Interviewer: The target is an HTH dtxR-type domain-containing protein from the Asgard group, with this sequence: MEMTKALEDYLKTIYTIETERGSVGVSDIAETMNVKAPSVTTALQRLRKLGLVDYQPYQEVHLTEKGFRVASKIQERFQVLYDFLLLLGIGDEIANLDACEIEHVAHRETIACLTEFLKFMREGPRMPKWLSCFKEFQESGKFPEQCSGL

The starting minibinder is: NSNLTSEQEKDLKYYVHLLRTELRKKGVSKEEIEEYAKIFKEIYRKYPQYPIEEMYKIHLKAVLKETGQ

In silico complex, binder last:
Amino acid sequence: MEMTKALEDYLKTIYTIETERGSVGVSDIAETMNVKAPSVTTALQRLRKLGLVDYQPYQEVHLTEKGFRVASKIQERFQVLYDFLLLLGIGDEIANLDACEIEHVAHRETIACLTEFLKFMREGPRMPKWLSCFKEFQESGKFPEQCSGL
Amino acid sequence: NSNLTSEQEKDLKYYVHLLRTELRKKGVSKEEIEEYAKIFKEIYRKYPQYPIEEMYKIHLKAVLKETGQ
């Protein structure tokens, strides 16, 4: 059984809360995802069947070892996409929503290449110039004179 | 001390998860688990050059002894 986007979103949410606070309740998930508790418990039962969470009624939710590894990868892919969209000048809200959708469908090769591109841009000595030049190009449609030697 | 690399942050989260999981299985209270997790995070952030797997093993052993496990 493959993970749906909805189940991936639940798993990523559980991961974020668990790593931050150490424990995850149904109400925490429901509030974070803006859904009702029955929807959360249905998703938790499906995640439990996949071996990704330990969950019993009236108890806190915990990631299994497998669940933690899967969620960590989803979060890493999301973060790469989110950072890339911010680099392009997309605002936080849209970047968050779009990174979430793209993460679900993106192939491993796409994420790997984006990861390397972000490292290249961030670790390179010209990152501030590249960014300022790109921003001016976005605004004017023309290459600024200061960018001719990049 | 204060600024872990992205890889170090990922490793820290993983070993904190392992710590929480092992102590929960042993019946350690939630409050104690979070105290031991906080201590582990603080030690690793202070000495991030030390191999985290070995630090985890030492910490877990000490915690299990202290809790009577």
């Amino acid at each position: 059984m493959e993970m749906t986007k909805a189940l991936e979103d639940y798993l990523k949410t559980i991961y974020t809360i668990e790593t931050e606070r150490g424990s995850v309740g149904v109400s925490d998930i429901a509030e974070t995802m803006n859904v009702k508790a029955p929807s959360v418990t249905t998703a938790l039962q499906r995640l439990r069947k996949l071996g990704l969470v330990d969950y019993q009624p009236y108890q806190e939710v915990h990631l299994t070892e497998k669940g933690f590894r899967v969620a960590s990868k989803i979060q890493e892919r999301f973060q790469v996409l989110y950072d890339f969209l911010l680099l392009l000048g997309i605002g936080d809200e849209i970047a968050n929503l779009d990174a979430c959708e793209i993460e679900h469908v993106a192939h491993r090769e796409t994420i790997a290449c984006l990861t390397e591109f972000l490292k290249f841009m961030r670790e390179g000595p010209r990152m501030p110039k590249w960014l300022s030049c790109f921003k001016e190009f976005q605004e004017s449609g023309k290459f600024p004179e200061q960018c001719s030697g990049l | 001390n204060s600024n872990l690399t992205s890889e170090q942050e990922k490793d820290l989260k993983y070993y904190v998860h392992l710590l929480r999981t092992e102590l929960r299985k042993k019946g350690v209270s939630k409050e104690e688990i979070e105290e031991y997790a906080k201590i582990f995070k603080e030690i690793y952030r202070k000495y991030p050059q030390y191999p985290i797997e070995e630090m985890y093993k030492i910490h877990l052993k000490a915690v299990l002894k202290e809790t009577g496990q």

Every structure and binding outcome here is a prediction from a modelled interface, not a measurement.

What happens to the binder with Y14→N + R20→Y + E34→M?

Designer: It ranks far lower than the start, which remains the baseline. Originally, binder Y14 lies against target E65 and F68, R20 hydrogen-bonds to the backbone of target E18, and E34 grazes a target loop. The variant cannot be placed reliably, so I can't say which mutation matters most.

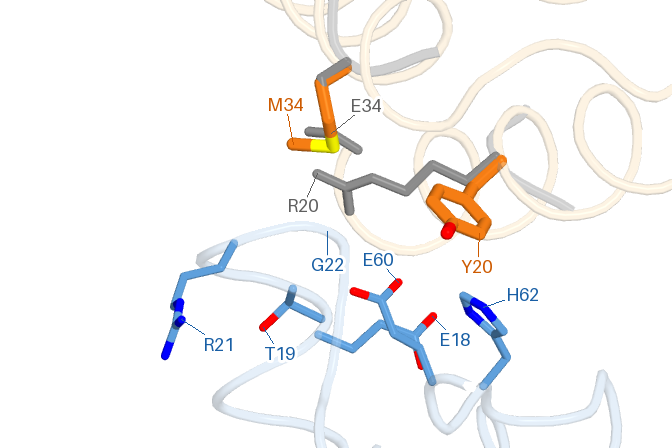
R20→Y and E34→M are laid onto the baseline pose, with old side chains gray, new ones orange, and target residues, including E18, T19, R21 and G22, blue. Dashes in these pictures mark polar contacts in a single prediction; the text counts only contacts that most of the models share.

Interviewer: What about K13→E?

Designer: The predicted effect is negative. Binder K13, on the first helix, rests against target T19. Glutamate reverses its charge, which may suit this acidic face of the target poorly, though the new contacts are uncertain.

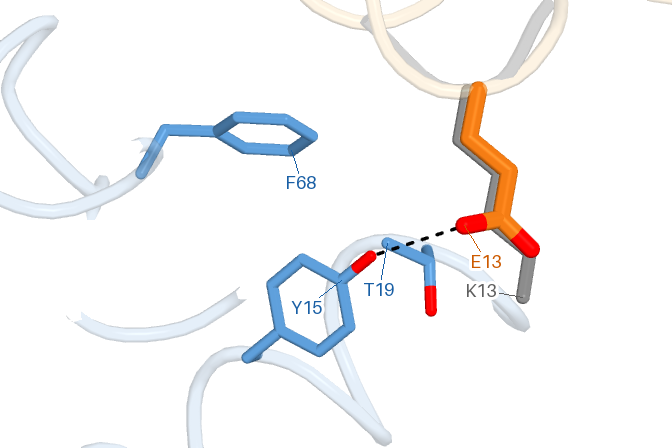
K13→E is shown with target Y15, T19 and F68.

Interviewer: And H17→K, one turn along the helix?

Designer: Predicted binding is much weaker. The binder's histidine sits against target L63 and F68, and a flexible, charged lysine is plausibly a poor substitute for a ring there. No dependable arrangement emerges to confirm that.

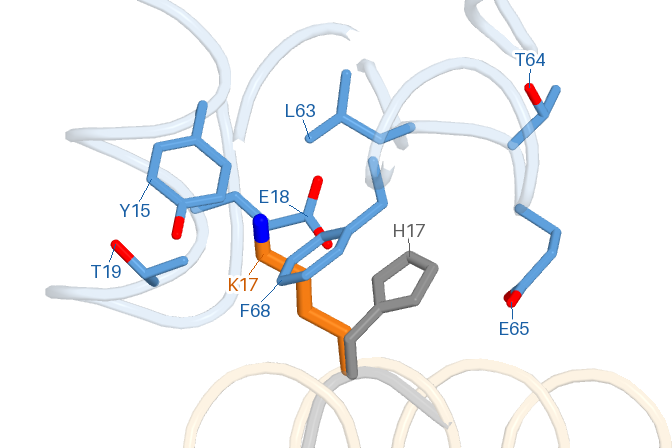
H17→K is overlaid on the baseline pose near target L63, T64, E65 and F68.

Interviewer: How does R20→K + K30→Y + E34→R fare?

Designer: It is disfavored by the calculation. Lysine has fewer hydrogen-bond donors than the arginine that reaches target E18, and tyrosine cannot reproduce binder K30's salt bridge with target E60. Any of the three mutations could contribute, and the variant's placement is unresolved.

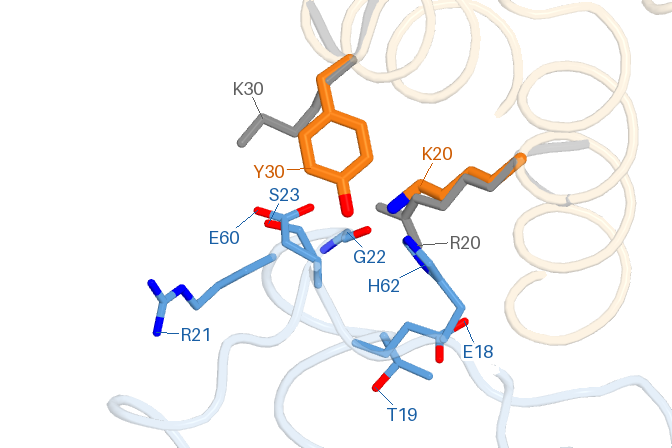
R20→K and K30→Y are laid onto the baseline pose beside target E18, G22 and E60.

Interviewer: What comes of K13→W + Y14→I + H17→W?

Designer: That variant ranks lower, so the start is still the baseline. It replaces neighboring binder residues that meet target T19, L63, E65 and F68. Without a trustworthy model of the complex, their separate effects are unclear.

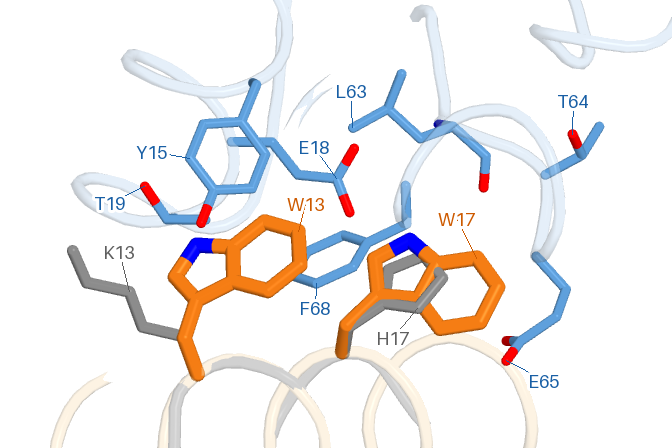
H17→W and K13→W are superimposed on the baseline pose near target T19, L63 and F68.

Interviewer: And H17→W by itself?

Designer: It is predicted to boost binding greatly, and becomes the baseline. Where histidine met target L63 and F68, tryptophan spreads across T64, E65 and F68 and hydrogen-bonds to the L63 backbone. Binder R20 also gains a bond to the backbone of target T19. The larger ring probably fills this surface more fully. Its benefit was evidently masked in the previous variant by one or both accompanying mutations.

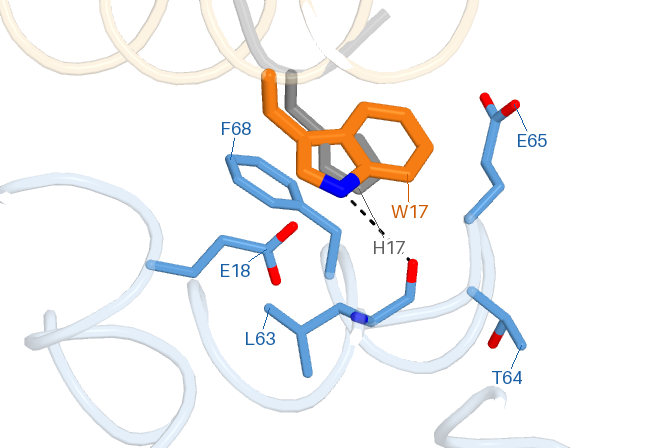
H17→W appears with target E18, L63, T64, E65 and F68.

Interviewer: On that baseline, what does D11→E + K13→I + T21→R do?

Designer: Predicted binding is stronger, and all three carry forward. Binder K13 only skims target Y15 and F68 in the preceding model, whereas isoleucine settles against T19 and F68, a sensible setting for a nonpolar side chain. The new binder R21 just reaches target E65, and position 11 has no lasting contact either way. Binder W17 gains contact with target E18 but loses its L63 bond. No single mutation can take the credit.

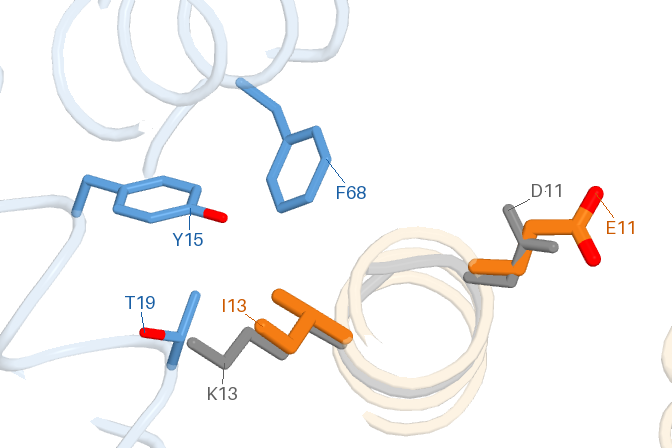
K13→I and D11→E are shown with target Y15, T19 and F68.

Interviewer: Suppose the binder then takes R21→H.

Designer: The variant ranks lower. Histidine gives up arginine's light contact with target E65, and binder W17 loses touch with target E18. Arginine's reach or positive charge may be useful beside this acidic patch.

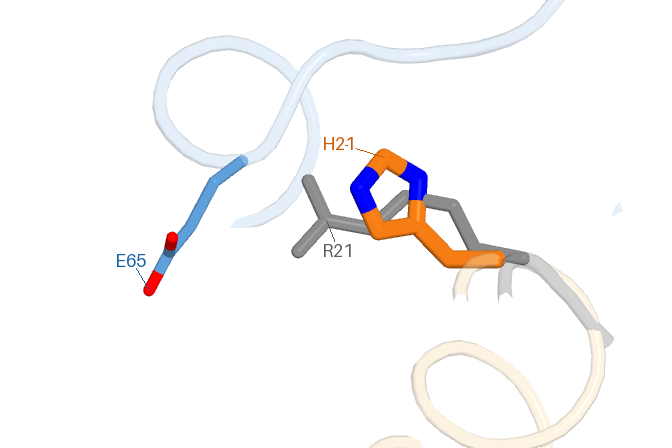
Binder R21→H is shown beside target E65.

Interviewer: What is the effect of E22→R?

Designer: The predicted effect is positive, making this the baseline. Neither side chain at binder position 22 consistently meets the target. However, neighboring binder R21 now forms a salt bridge with target D54 and a hydrogen bond to the L63 backbone. Perhaps removing an adjacent negative charge frees it to engage, or the added positive charge complements the acidic surface.

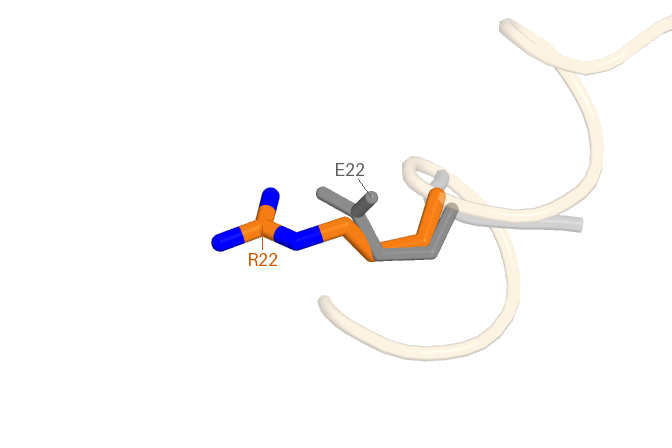
E22→R is shown with no target residue close enough to draw.

Interviewer: How about I13→P + Y14→E + R21→S?

Designer: The calculation strongly disfavors it. Proline keeps only faint contact with target Y15, T19 and F68, and may distort the helix. Glutamate still meets target F68 but brings negative charge near E65. Serine loses the links to target D54 and L63, and binder W17 separates from target E18. Each is a plausible cost.

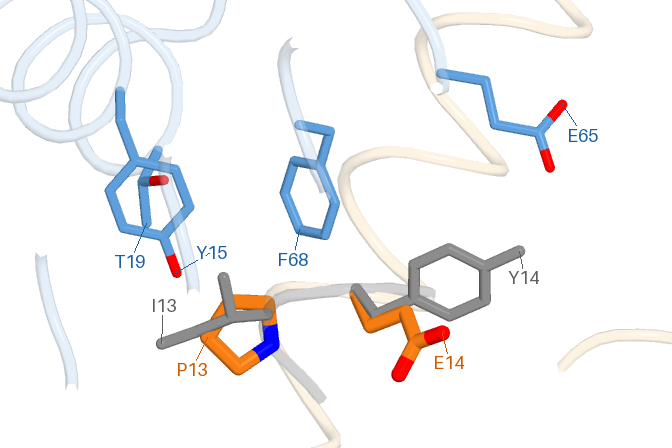
I13→P and Y14→E appear with target Y15, T19, E65 and F68.

Interviewer: What does R24→H give?

Designer: Much weaker predicted binding. Binder R24 lies along target H62 and hydrogen-bonds to it, while histidine hardly reaches it. The shorter side chain seems unable to span the gap.

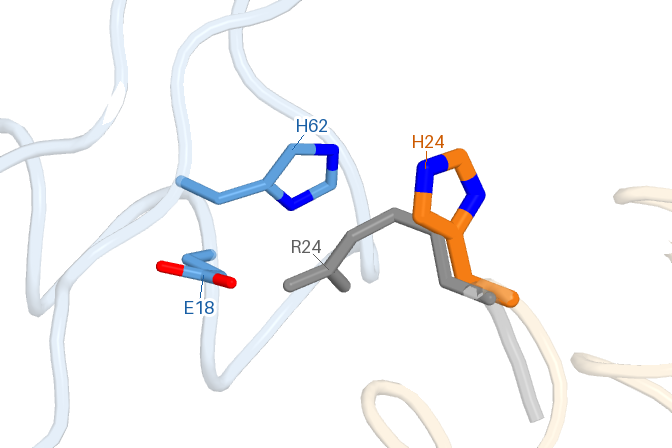
R24→H is shown with target E18 and H62.

Interviewer: And I13→M + Y14→L + R20→H?

Designer: This combination ranks far lower. It alters two binder residues that cover target F68, along with the arginine bonded to the backbone of target E18 and T19. The modelled complex is too uncertain to show what replaces those contacts.

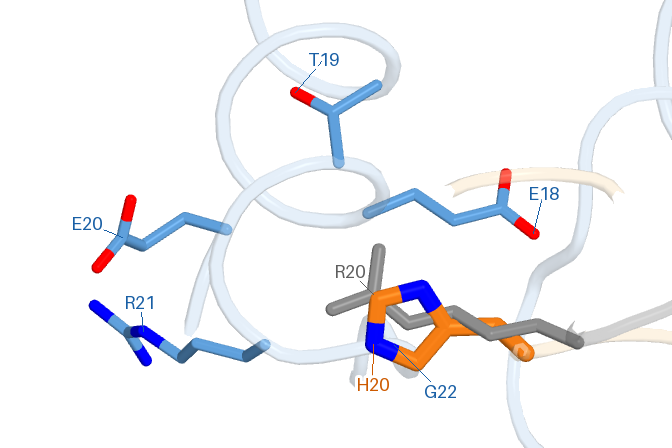
R20→H from this combination is shown with target residues E18 through G22.

Interviewer: What if the only mutation is Y14→V?

Designer: It is predicted to diminish binding sharply. Valine touches target F68 as tyrosine does, and binder W17 even adds contact with target L63, so the contacts don't explain the drop. Valine's smaller surface or poorer fit in a helix might.

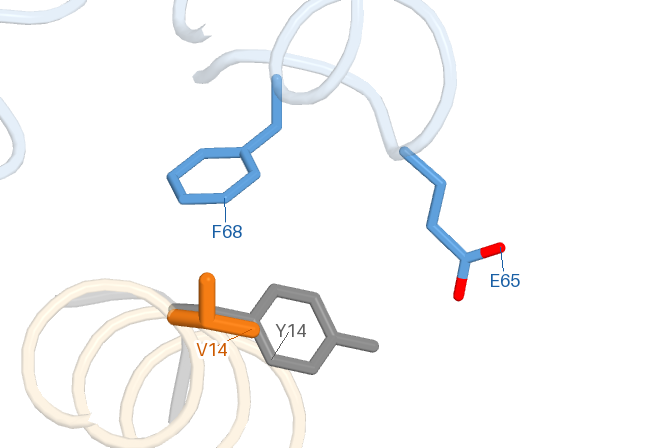
Y14→V appears beside target E65 and F68.

Interviewer: And R20→H alone?

Designer: Predicted binding is weaker. Histidine stays against target G22 but loses the hydrogen bonds to the E18 and T19 backbone, while binder W17 gains contact with target L63. Arginine's long, positive side chain probably better suits the carbonyls exposed where this target helix ends.

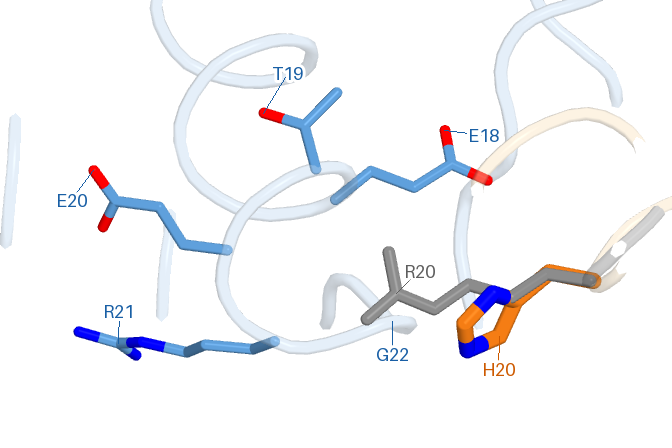
R20→H is shown with target E18, T19, E20, R21 and G22.

Interviewer: On the binder's second helix, how does E34→D do?

Designer: It ranks about the same, and the baseline stays. Glutamate brushes target R21 and G22, and aspartate brushes only the former. The model also loses binder R20's backbone bonds and binder K30's salt bridge with target E60. That cautions against treating those bonds as essential, or as the whole explanation for R20→H.

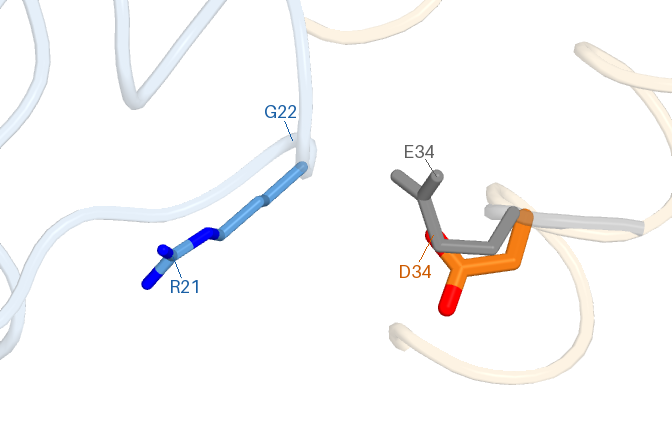
E34→D is shown near target R21 and G22.

Interviewer: What happens with K10→R + R24→I + E34→Y?

Designer: The predicted effect is strongly negative. Arginine at binder position 10 preserves the salt bridge with target E76, and tyrosine at 34 loses a contact that was already marginal. Isoleucine at 24 cannot hydrogen-bond to target H62 and scarcely meets it. Given R24→H, I suspect that loss, though it isn't isolated here. A new bond from binder Y14 to target E65 doesn't compensate.

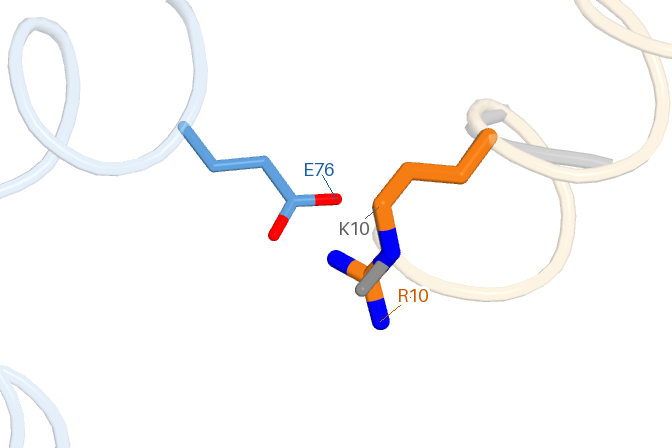
K10→R appears with target E76.

Interviewer: And E34→Q?

Designer: Predicted binding is essentially unchanged, so binder E34 stays. Glutamine still skims target R21, though no longer G22. The negative charge at this peripheral position appears to matter little.

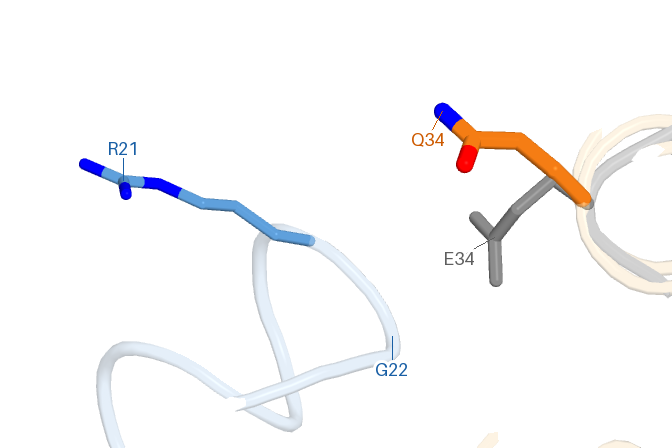
E34→Q is shown beside target R21 and G22.

Interviewer: What about I13→M on its own?

Designer: It ranks lower. Isoleucine's close fit against target T19 and F68 gives way to glancing contacts with those residues and Y15. Binder W17 loses target E18, although it regains its L63 bond and binder Y14 bonds to target E65. Compact, branched isoleucine may fit this spot better than flexible methionine.

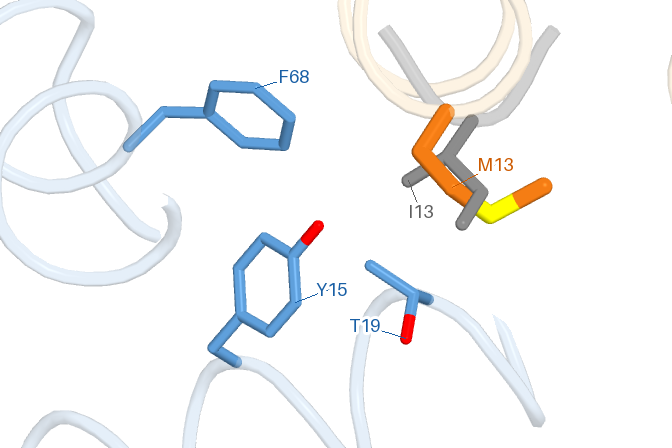
I13→M is shown with target Y15, T19 and F68.

Interviewer: Which design ranks highest overall?

Designer: The one carrying D11→E + K13→I + H17→W + T21→R + E22→R. Its predicted binding is far stronger than the start's, and its interface is modelled with confidence.

Its sequence is: NSNLTSEQEKELIYYVWLLRRRLRKKGVSKEEIEEYAKIFKEIYRKYPQYPIEEMYKIHLKAVLKETGQ

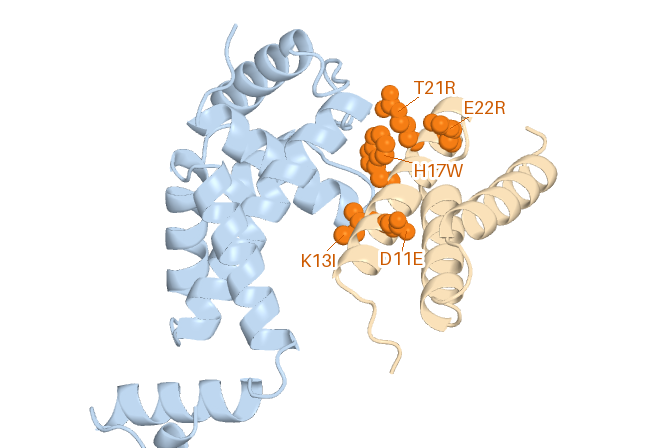
The whole final complex shows the target in pale blue and the binder in pale orange, with side chains that differ from the start as orange spheres.

Interviewer: So what does this target want from a binder?

Designer: The predictions favor a helix that gathers nonpolar and aromatic side chains around target F68. Tryptophan at binder position 17 gives the clearest single gain, covering target E18, T64, E65 and F68. Beside it, the binder does best with tyrosine at 14 and isoleucine at 13, which also meets target T19.

Around that core, they favor long, positive side chains. Binder R20 reaches the backbone of target E18 and T19, binder R21 reaches target D54 and L63, and binder R24 reaches target H62. Arginine at 22 seems to help indirectly. Binder K10 and K30 pair with target E76 and E60, though neither is tested alone, and position 34 tolerates aspartate or glutamine.

The calculations argue most strongly against lysine at binder position 17, valine at 14 and histidine at 24. They also disfavor glutamate or methionine at 13, and shortening the arginines at 20 or 21 to histidine.